Engineer: The target is a LysR substrate-binding domain-containing protein from Pseudomonadota, possibly just one domain of it.

Target sequence: MPEVFMSKHPRAALFEDMLVCVGCGTNKQLSEPLTFERYMSMGHVVLKFRHTRQPTMEEWYLLEHGFERRVEVVVQGFSLIAPFLSGTNRIGTMPLRLAQHFAKTTPLRIVQLPPPLPPPAFTEAVQWPELHNTDPASMWMREMMLQEASRLAPLPEIIERLGHADPTLRLLVPTATSISRAKSRKMLSPT

Our starting 65-residue minibinder: MDVRVLPLWLSSEFDGDEEVRAAVEVTFSPDGISIVRVSEDDDEPAQMSEAFLEILLDRIAERLR

Predicted complex (target, then binder):
Amino acid sequence: MPEVFMSKHPRAALFEDMLVCVGCGTNKQLSEPLTFERYMSMGHVVLKFRHTRQPTMEEWYLLEHGFERRVEVVVQGFSLIAPFLSGTNRIGTMPLRLAQHFAKTTPLRIVQLPPPLPPPAFTEAVQWPELHNTDPASMWMREMMLQEASRLAPLPEIIERLGHADPTLRLLVPTATSISRAKSRKMLSPT
Amino acid sequence: MDVRVLPLWLSSEFDGDEEVRAAVEVTFSPDGISIVRVSEDDDEPAQMSEAFLEILLDRIAERLR
């Protein structure tokens, strides 16, 4: 569906998120800020959807610069990452909000992606066919999604809480300029 | 009551980068609401949108109790 990706549909922003590295709560290689050298030396649990053509930001960087991670496990869903981290020194990459969600039931250590990997912030959005702009069922579902998204903690609060619970796992807050520019552009498209 | 199928797309929008989409099908029926990720011609779910769907579904289900 190439035309579906051309952004012709009406849309609304739901929330912001970012990619992070995760490992087992006892993974000693994650007790300090992760360096790129250590990141590349570790075994990885890599997410690969069956037919995806779009790499994540960290995959894009690695591909462009000719780096290959040591891939020990390939999984097809984020929920499958944590089981293969448990009891090992492997790491995986996933959205911060999802990492926080899984951390409720599995001891996870959450750290930032190391430099020079870019901070991969992104906005989740919902899109719908223009013909459904005023369709009551479509409007109800979109409003439900927007309401639940608005009840999520803002990304800075999540980062602050994680730092308080485990001060050794501090995450850098993206600079106000970088976040502000990206947020303004994406937040000004909720209609 | 009629069964309604509503197409929705969840997309992840990176700063200046291409959108990544997952197609979502919402079915309304007398027995409840079903949300299913659907890809018609290209079975490539958006990596980030799939994560959001898992989080959102738990919260919506709680609202519908």

Where does it sit?

Analyst: Its first strand pairs with the target strand running from T123 to Q127. Its helix lies across target F78, P95 and L98 and reaches the helix carrying W140, M144 and E148. All structures and binding outcomes here are computed, not measured.

Engineer: Binder F14 rests on target M57 and F122, and binder I55 on target R97 and L98. What's the binding outcome of F14W+I55K?

Analyst: No meaningful shift is predicted. The binder repositions, with W14 still on target M57 and F122, and K55 against target E148. Gains and losses may offset each other.

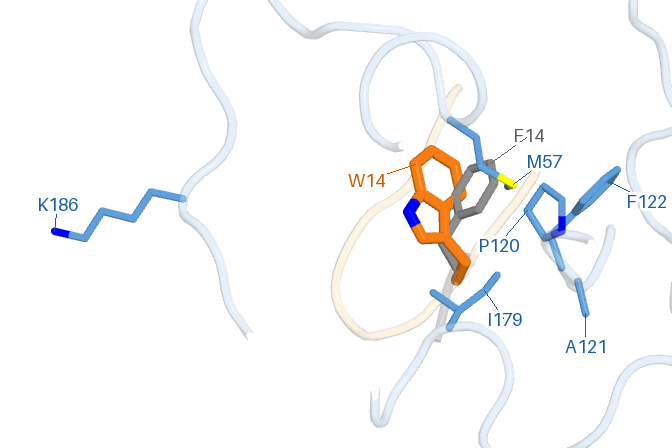
F14W beside target M57 and F122, with the old side chain gray, the new one orange and target residues blue. These views use one predicted model apiece and draw its polar contacts as dashes; some don't hold up in repeat predictions, and the text doesn't count them.

Engineer: Binder E44 meets target H51, T52 and R53, while binder D58 grazes target H101. Would E44W+D58L outcompete the baseline?

Analyst: Plausibly not; they look evenly matched in the prediction. Neither new side chain keeps a steady contact, suggesting the old ones contribute little in this pose.

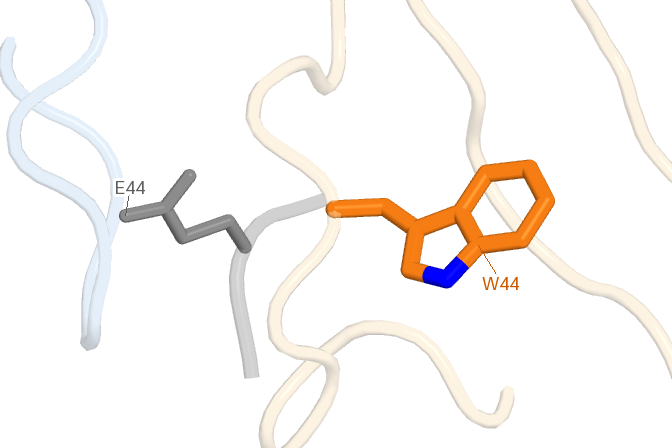
E44W, with the old binder overlaid on the new pose and no target residue near enough to draw.

Engineer: Binder L8 nestles against target V126, M141 and M145. Binder D43 brushes target R50, and binder E50 has no stable partner. Does L8R+D43E+E50R improve or worsen binding?

Analyst: It is predicted to worsen it, and no reliable pose emerges. Putting arginine's charge into a nonpolar patch is a likely cause, though the replacements aren't separated.

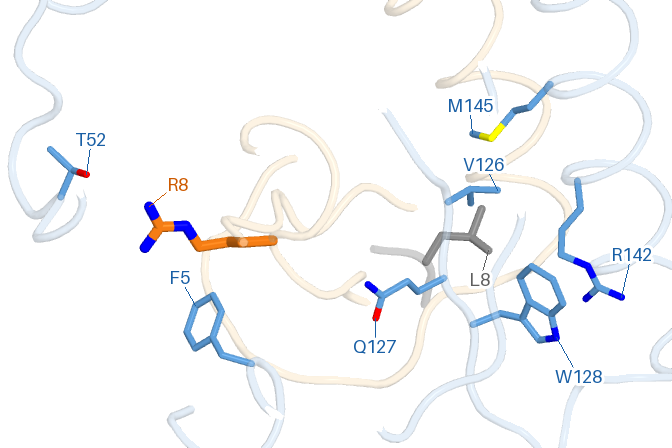
L8R overlaid on the earlier design's pose, near target V126, W128 and M145.

Engineer: Binder R59 forms a salt bridge with target E148 and touches target L152. Would R59Q hurt the binder's grip?

Analyst: No, predicted binding holds steady. Q59 still leans on target E148, so the salt bridge appears dispensable.

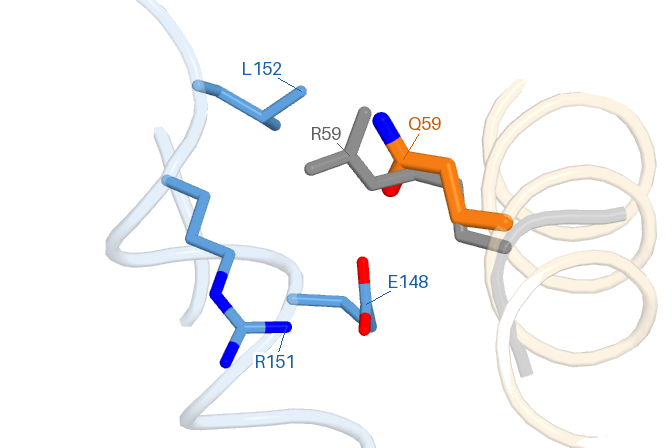
R59Q with target E148, R151 and L152.

Engineer: Binder E13 has a salt bridge to target R11 and a backbone hydrogen bond to target T123. Any binding penalty from E13V?

Analyst: None predicted, and no bonus either. The salt bridge goes, but V13 keeps the backbone pairing, which probably matters more.

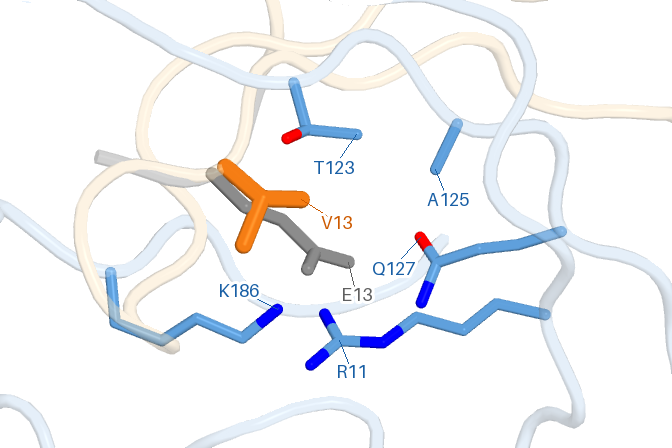
E13V with target R11, T123 and A125.

Engineer: Binder R4 pairs with target D135, binder P7 touches target P129 and H132, and binder F14 sits on target M57 and F122. What comes of R4L+P7L+F14L?

Analyst: No real change in predicted binding. The pose moves, and the leucines find target A137, P129 and F122, respectively. Nonpolar packing may be an adequate substitute at these spots.

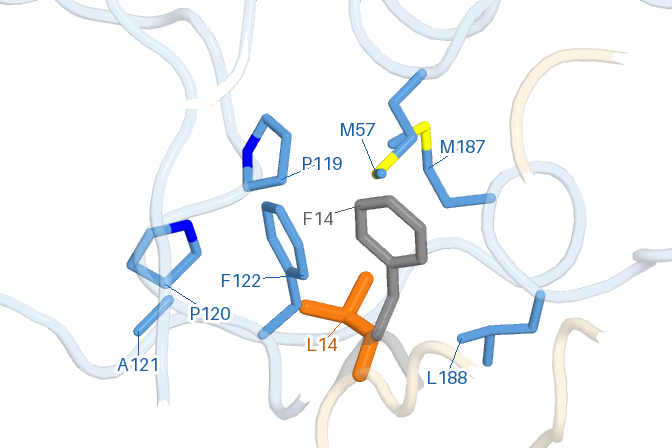
F14L with target M57, P120 and F122.

Engineer: Binder L8 contacts target V126, M141 and M145, and binder R21 lies on target F5. Would L8N+R21L beat the baseline?

Analyst: No, it is predicted to lose by a wide margin, with no dependable pose. Both variants with a polar residue at binder position 8 fare badly, suggesting it needs a hydrophobic one, although each includes other replacements.

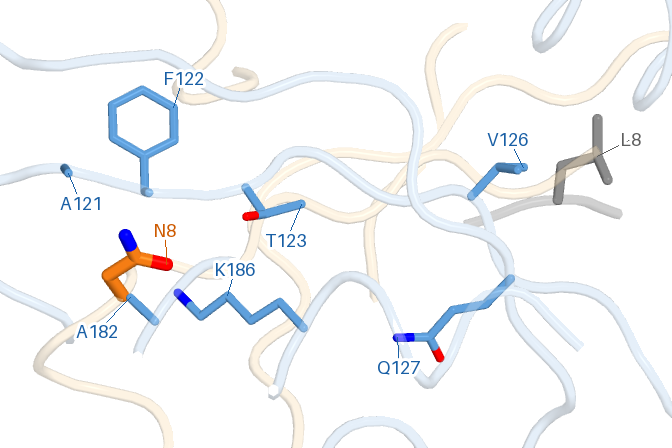
L8N overlaid on the earlier design's pose, with target F122, V126 and Q127.

Engineer: Binder D42, in a loop, only skims target H51. Does D42N improve or worsen binding?

Analyst: Neither; the prediction looks neutral. N42 makes no lasting contact, and there is probably little to lose.

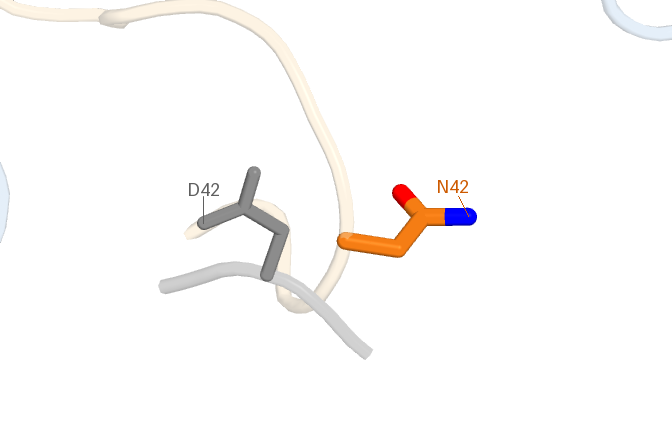
D42N, with the old binder overlaid on the new pose and no target residue within drawing range.

Engineer: Binder S12 hydrogen-bonds to target E124. Would S12V weaken the grip?

Analyst: No, it is predicted to improve it, and this becomes the baseline. V12 packs against target F122. Valine suits a strand and offers that aromatic ring a nonpolar partner, which likely outweighs the lost hydrogen bond.

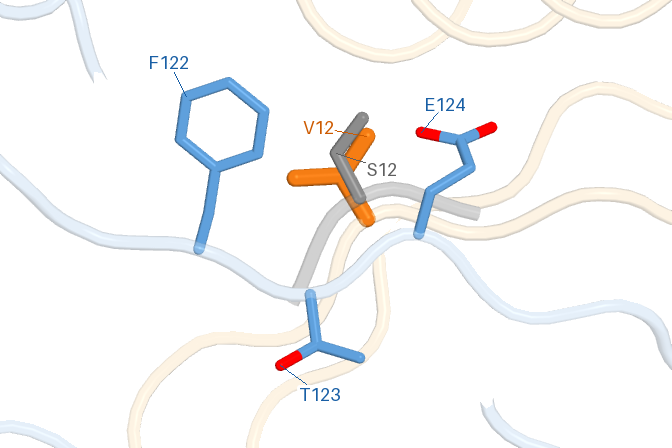
S12V with target F122, T123 and E124.

Engineer: Binder S39 touches target F5. Binder E44 now lies against target F49, T56 and M57, hydrogen-bonding to the M57 backbone, with target E58 nearby. Any penalty from S39E+E44R?

Analyst: Yes, a predicted penalty, with no trustworthy pose. Reversing the charge near target E58 looks attractive, but might disturb the backbone bond. S39E could equally be responsible.

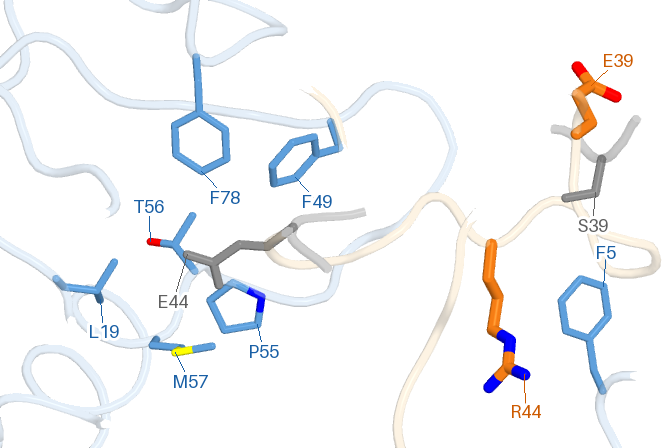
S39E+E44R overlaid on the earlier design's pose, with target F5, F49, T56 and M57.

Engineer: Binder D42 now touches target H51 and bonds to the backbone of target R50, while binder E44 bonds to that of target M57. What's the outcome of D42I+E44F?

Analyst: A reduction in predicted binding. I42 only grazes target T52 and Q54, and F44 retains just target T56. Neither side chain can make those hydrogen bonds. The earlier tolerance at both positions may reflect a baseline that lacked these particular bonds.

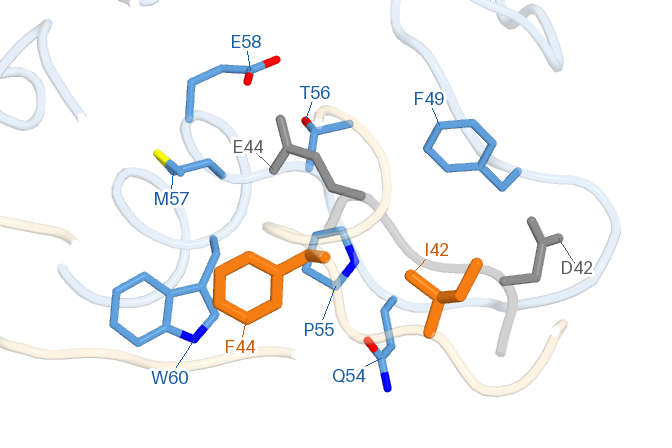
D42I+E44F with target F49, Q54, T56 and M57.

Engineer: Binder E13 pairs with target R11, binder F14 covers target M57 and F122, and binder F52 packs against target F15, R97 and L98. Would E13Q+F14N+F52G outcompete the baseline?

Analyst: No, it is predicted to lose. In a shifted pose, Q13 keeps only its backbone bond, N14 only target M57, and G52 hardly reaches the target. Removing two aromatic rings probably costs packing, and glycine may also loosen the helix.

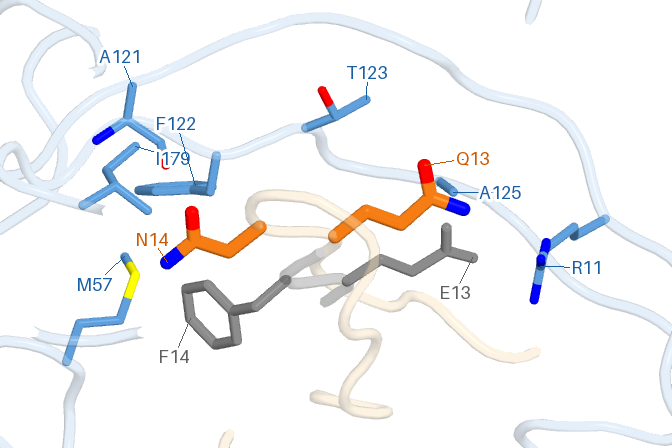
E13Q and F14N with target R11, M57, F122 and T123.

Engineer: Binder P7 touches target P129 and H132, and binder L8 now meets target V126, M141 and R142. Binder S11 bonds to target Q127 and the A125 backbone. Does P7Q+L8F+S11L improve or worsen binding?

Analyst: It improves predicted binding, and all three carry forward. Q7 stays on target P129, while F8 spans target V126, W128, M141 and M145. L11 keeps the backbone bond and packs against target R11, A125 and Q127. Fuller nonpolar packing is a plausible reason, but no single replacement can claim it.

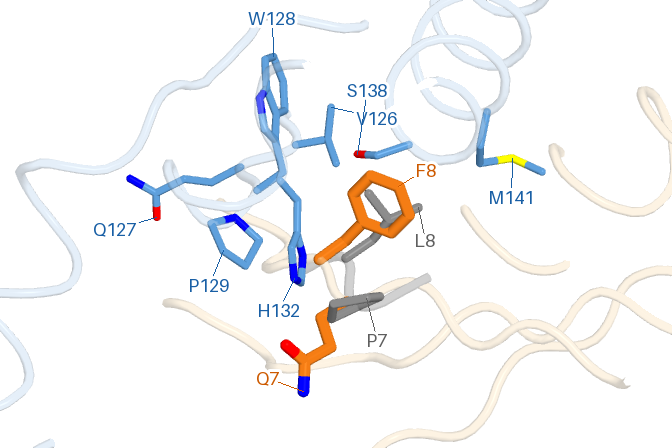
P7Q and L8F with target V126, W128, P129 and M141.

Engineer: Binder L11 has that packing, binder D17 brushes target S180, and binder M48 sits among target M57, F78, P95 and F122. Would L11S+D17S+M48I hurt the grip?

Analyst: Yes, it is expected to weaken binding. S11 trades packing for a hydrogen bond to target Q127, S17 has no steady partner, and I48 loses target M57. Reduced packing may explain it, though this variant can't say where.

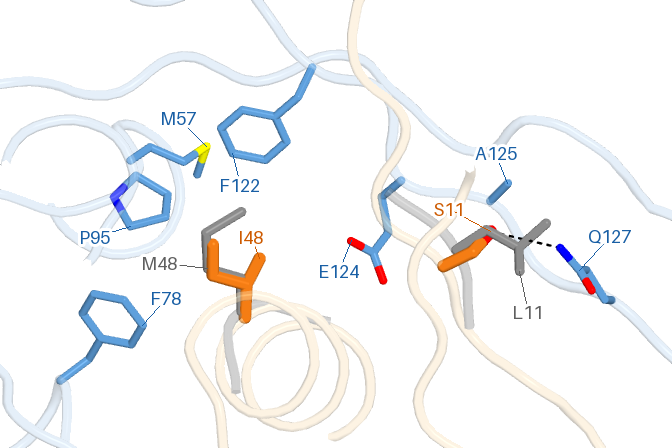
L11S and M48I with target M57, F78, F122 and Q127.

Engineer: Binder E13 still has its salt bridge to target R11, and binder I55 now rests on target H101. Any penalty from E13T+I55D?

Analyst: None; it's a predicted bonus, giving a new baseline. The pose shifts, T13 keeps the backbone bond to target T123, and binder F8 gains target S138 and R142 while losing M145. Yet the salt bridge disappears and D55 approaches the like-charged target E148, so the contacts don't readily explain the gain.

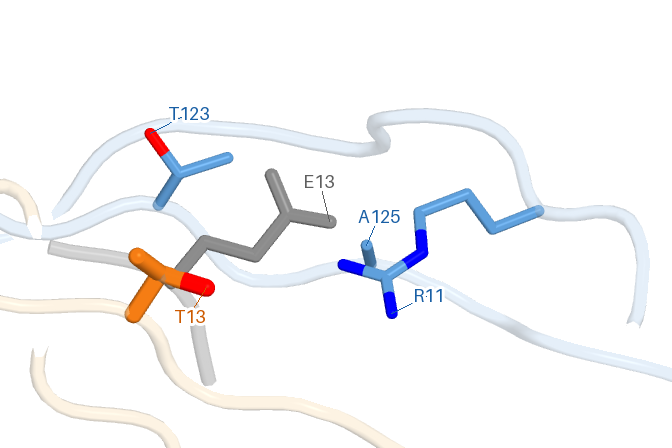
E13T with target R11, T123 and A125.

Engineer: Binder L56 lies against target M144, M145 and E148. What's the binding outcome of L56Y?

Analyst: A large predicted reduction. Y56 hydrogen-bonds to the backbone of target M145 and A149, but the binder shifts, and its D42 and E44 lose target F49. Tyrosine is probably too bulky to fit without displacing the binder.

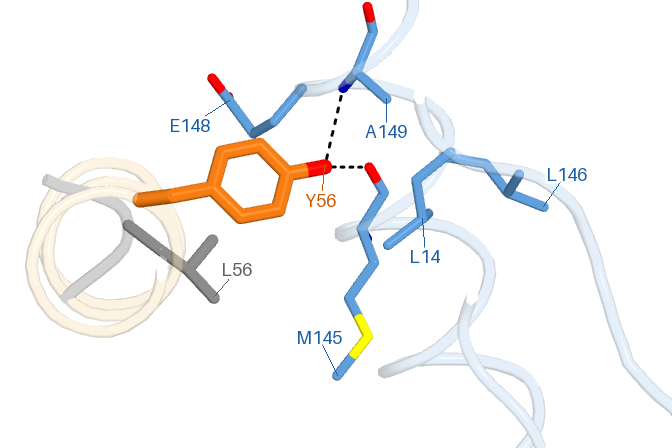
L56Y, with the old binder overlaid on the new pose, near target M145, E148 and A149.

Engineer: Binder D17 has no steady contact, and binder V20 just reaches target M57. Would D17R+V20K outcompete the baseline?

Analyst: Yes, the prediction says it would, so both are kept. R17 remains unpartnered, while K20 hydrogen-bonds to the backbone of target P55. Lysine's reach may help, as might the binder's reduced negative charge.

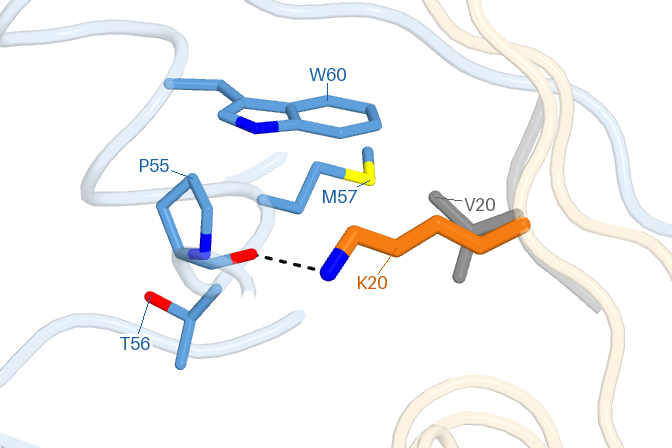
V20K with target P55, T56, M57 and W60.

Engineer: Binder M48 still contacts target M57, F78, P95 and F122. Does M48I alone improve or worsen binding?

Analyst: Neither; it is predicted to be neutral, so methionine stays. I48 loses target M57 but holds the rest, apparently enough. That points toward L11S or D17S in the earlier loss, although the baseline has since changed.

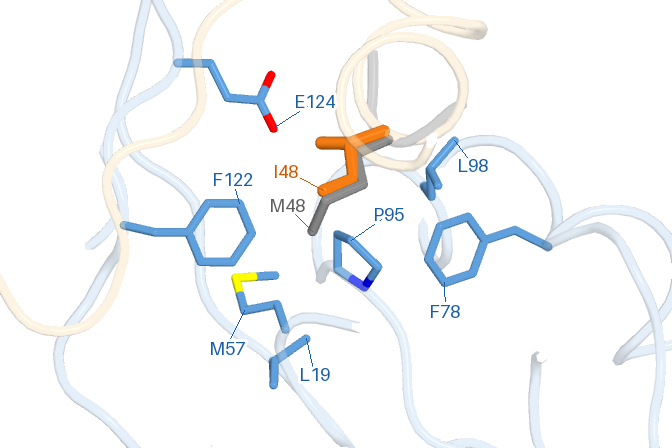
M48I with target M57, F78, P95 and F122.

Engineer: Which design is best overall?

Analyst: The one combining S12V, P7Q+L8F+S11L, E13T+I55D and D17R+V20K. It is predicted to bind far better than the start, with a confidently modelled interface.

Final sequence: MDVRVLQFWLLVTFDGREEKRAAVEVTFSPDGISIVRVSEDDDEPAQMSEAFLEDLLDRIAERLR

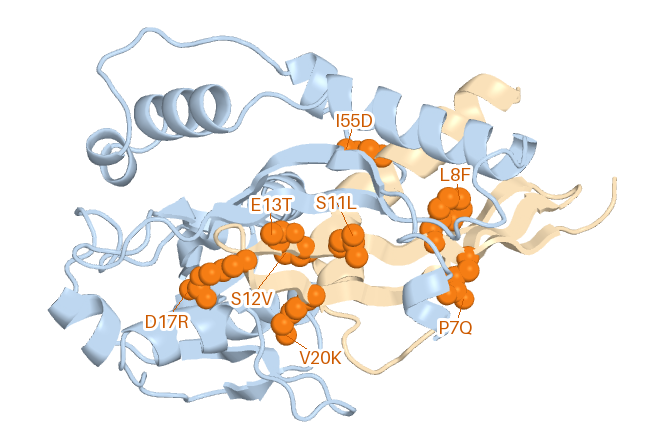
The final complex, with the target pale blue, the binder pale orange and side chains that differ from the start as orange spheres.

Engineer: So what does this target want from a binder?

Analyst: The predictions favor a strand whose positions 9, 11 and 13 pair through their backbones with target Q127, A125 and T123. Around that pairing they favor hydrophobic side chains: binder F8 against target V126, W128 and M141, binder L11 over target A125, and binder V12 on target F122. Of these, only the valine's benefit is isolated. Binder position 14 appears to accept various large nonpolar residues.

On the binder's helix, they favor methionine or isoleucine at 48 against target F78 and P95, probably an aromatic at 52 near target F15, and leucine at 56 against target M144 and M145. At the edge, binder E44 and K20 offer hydrogen bonds to the target backbone, while the salt bridges from binder positions 13 and 59 seem optional.

They most clearly disfavor tyrosine at binder position 56. From combined replacements, they also argue against polar residues at 8, stripping the rings from 14 and 52 together, and making both 42 and 44 nonpolar.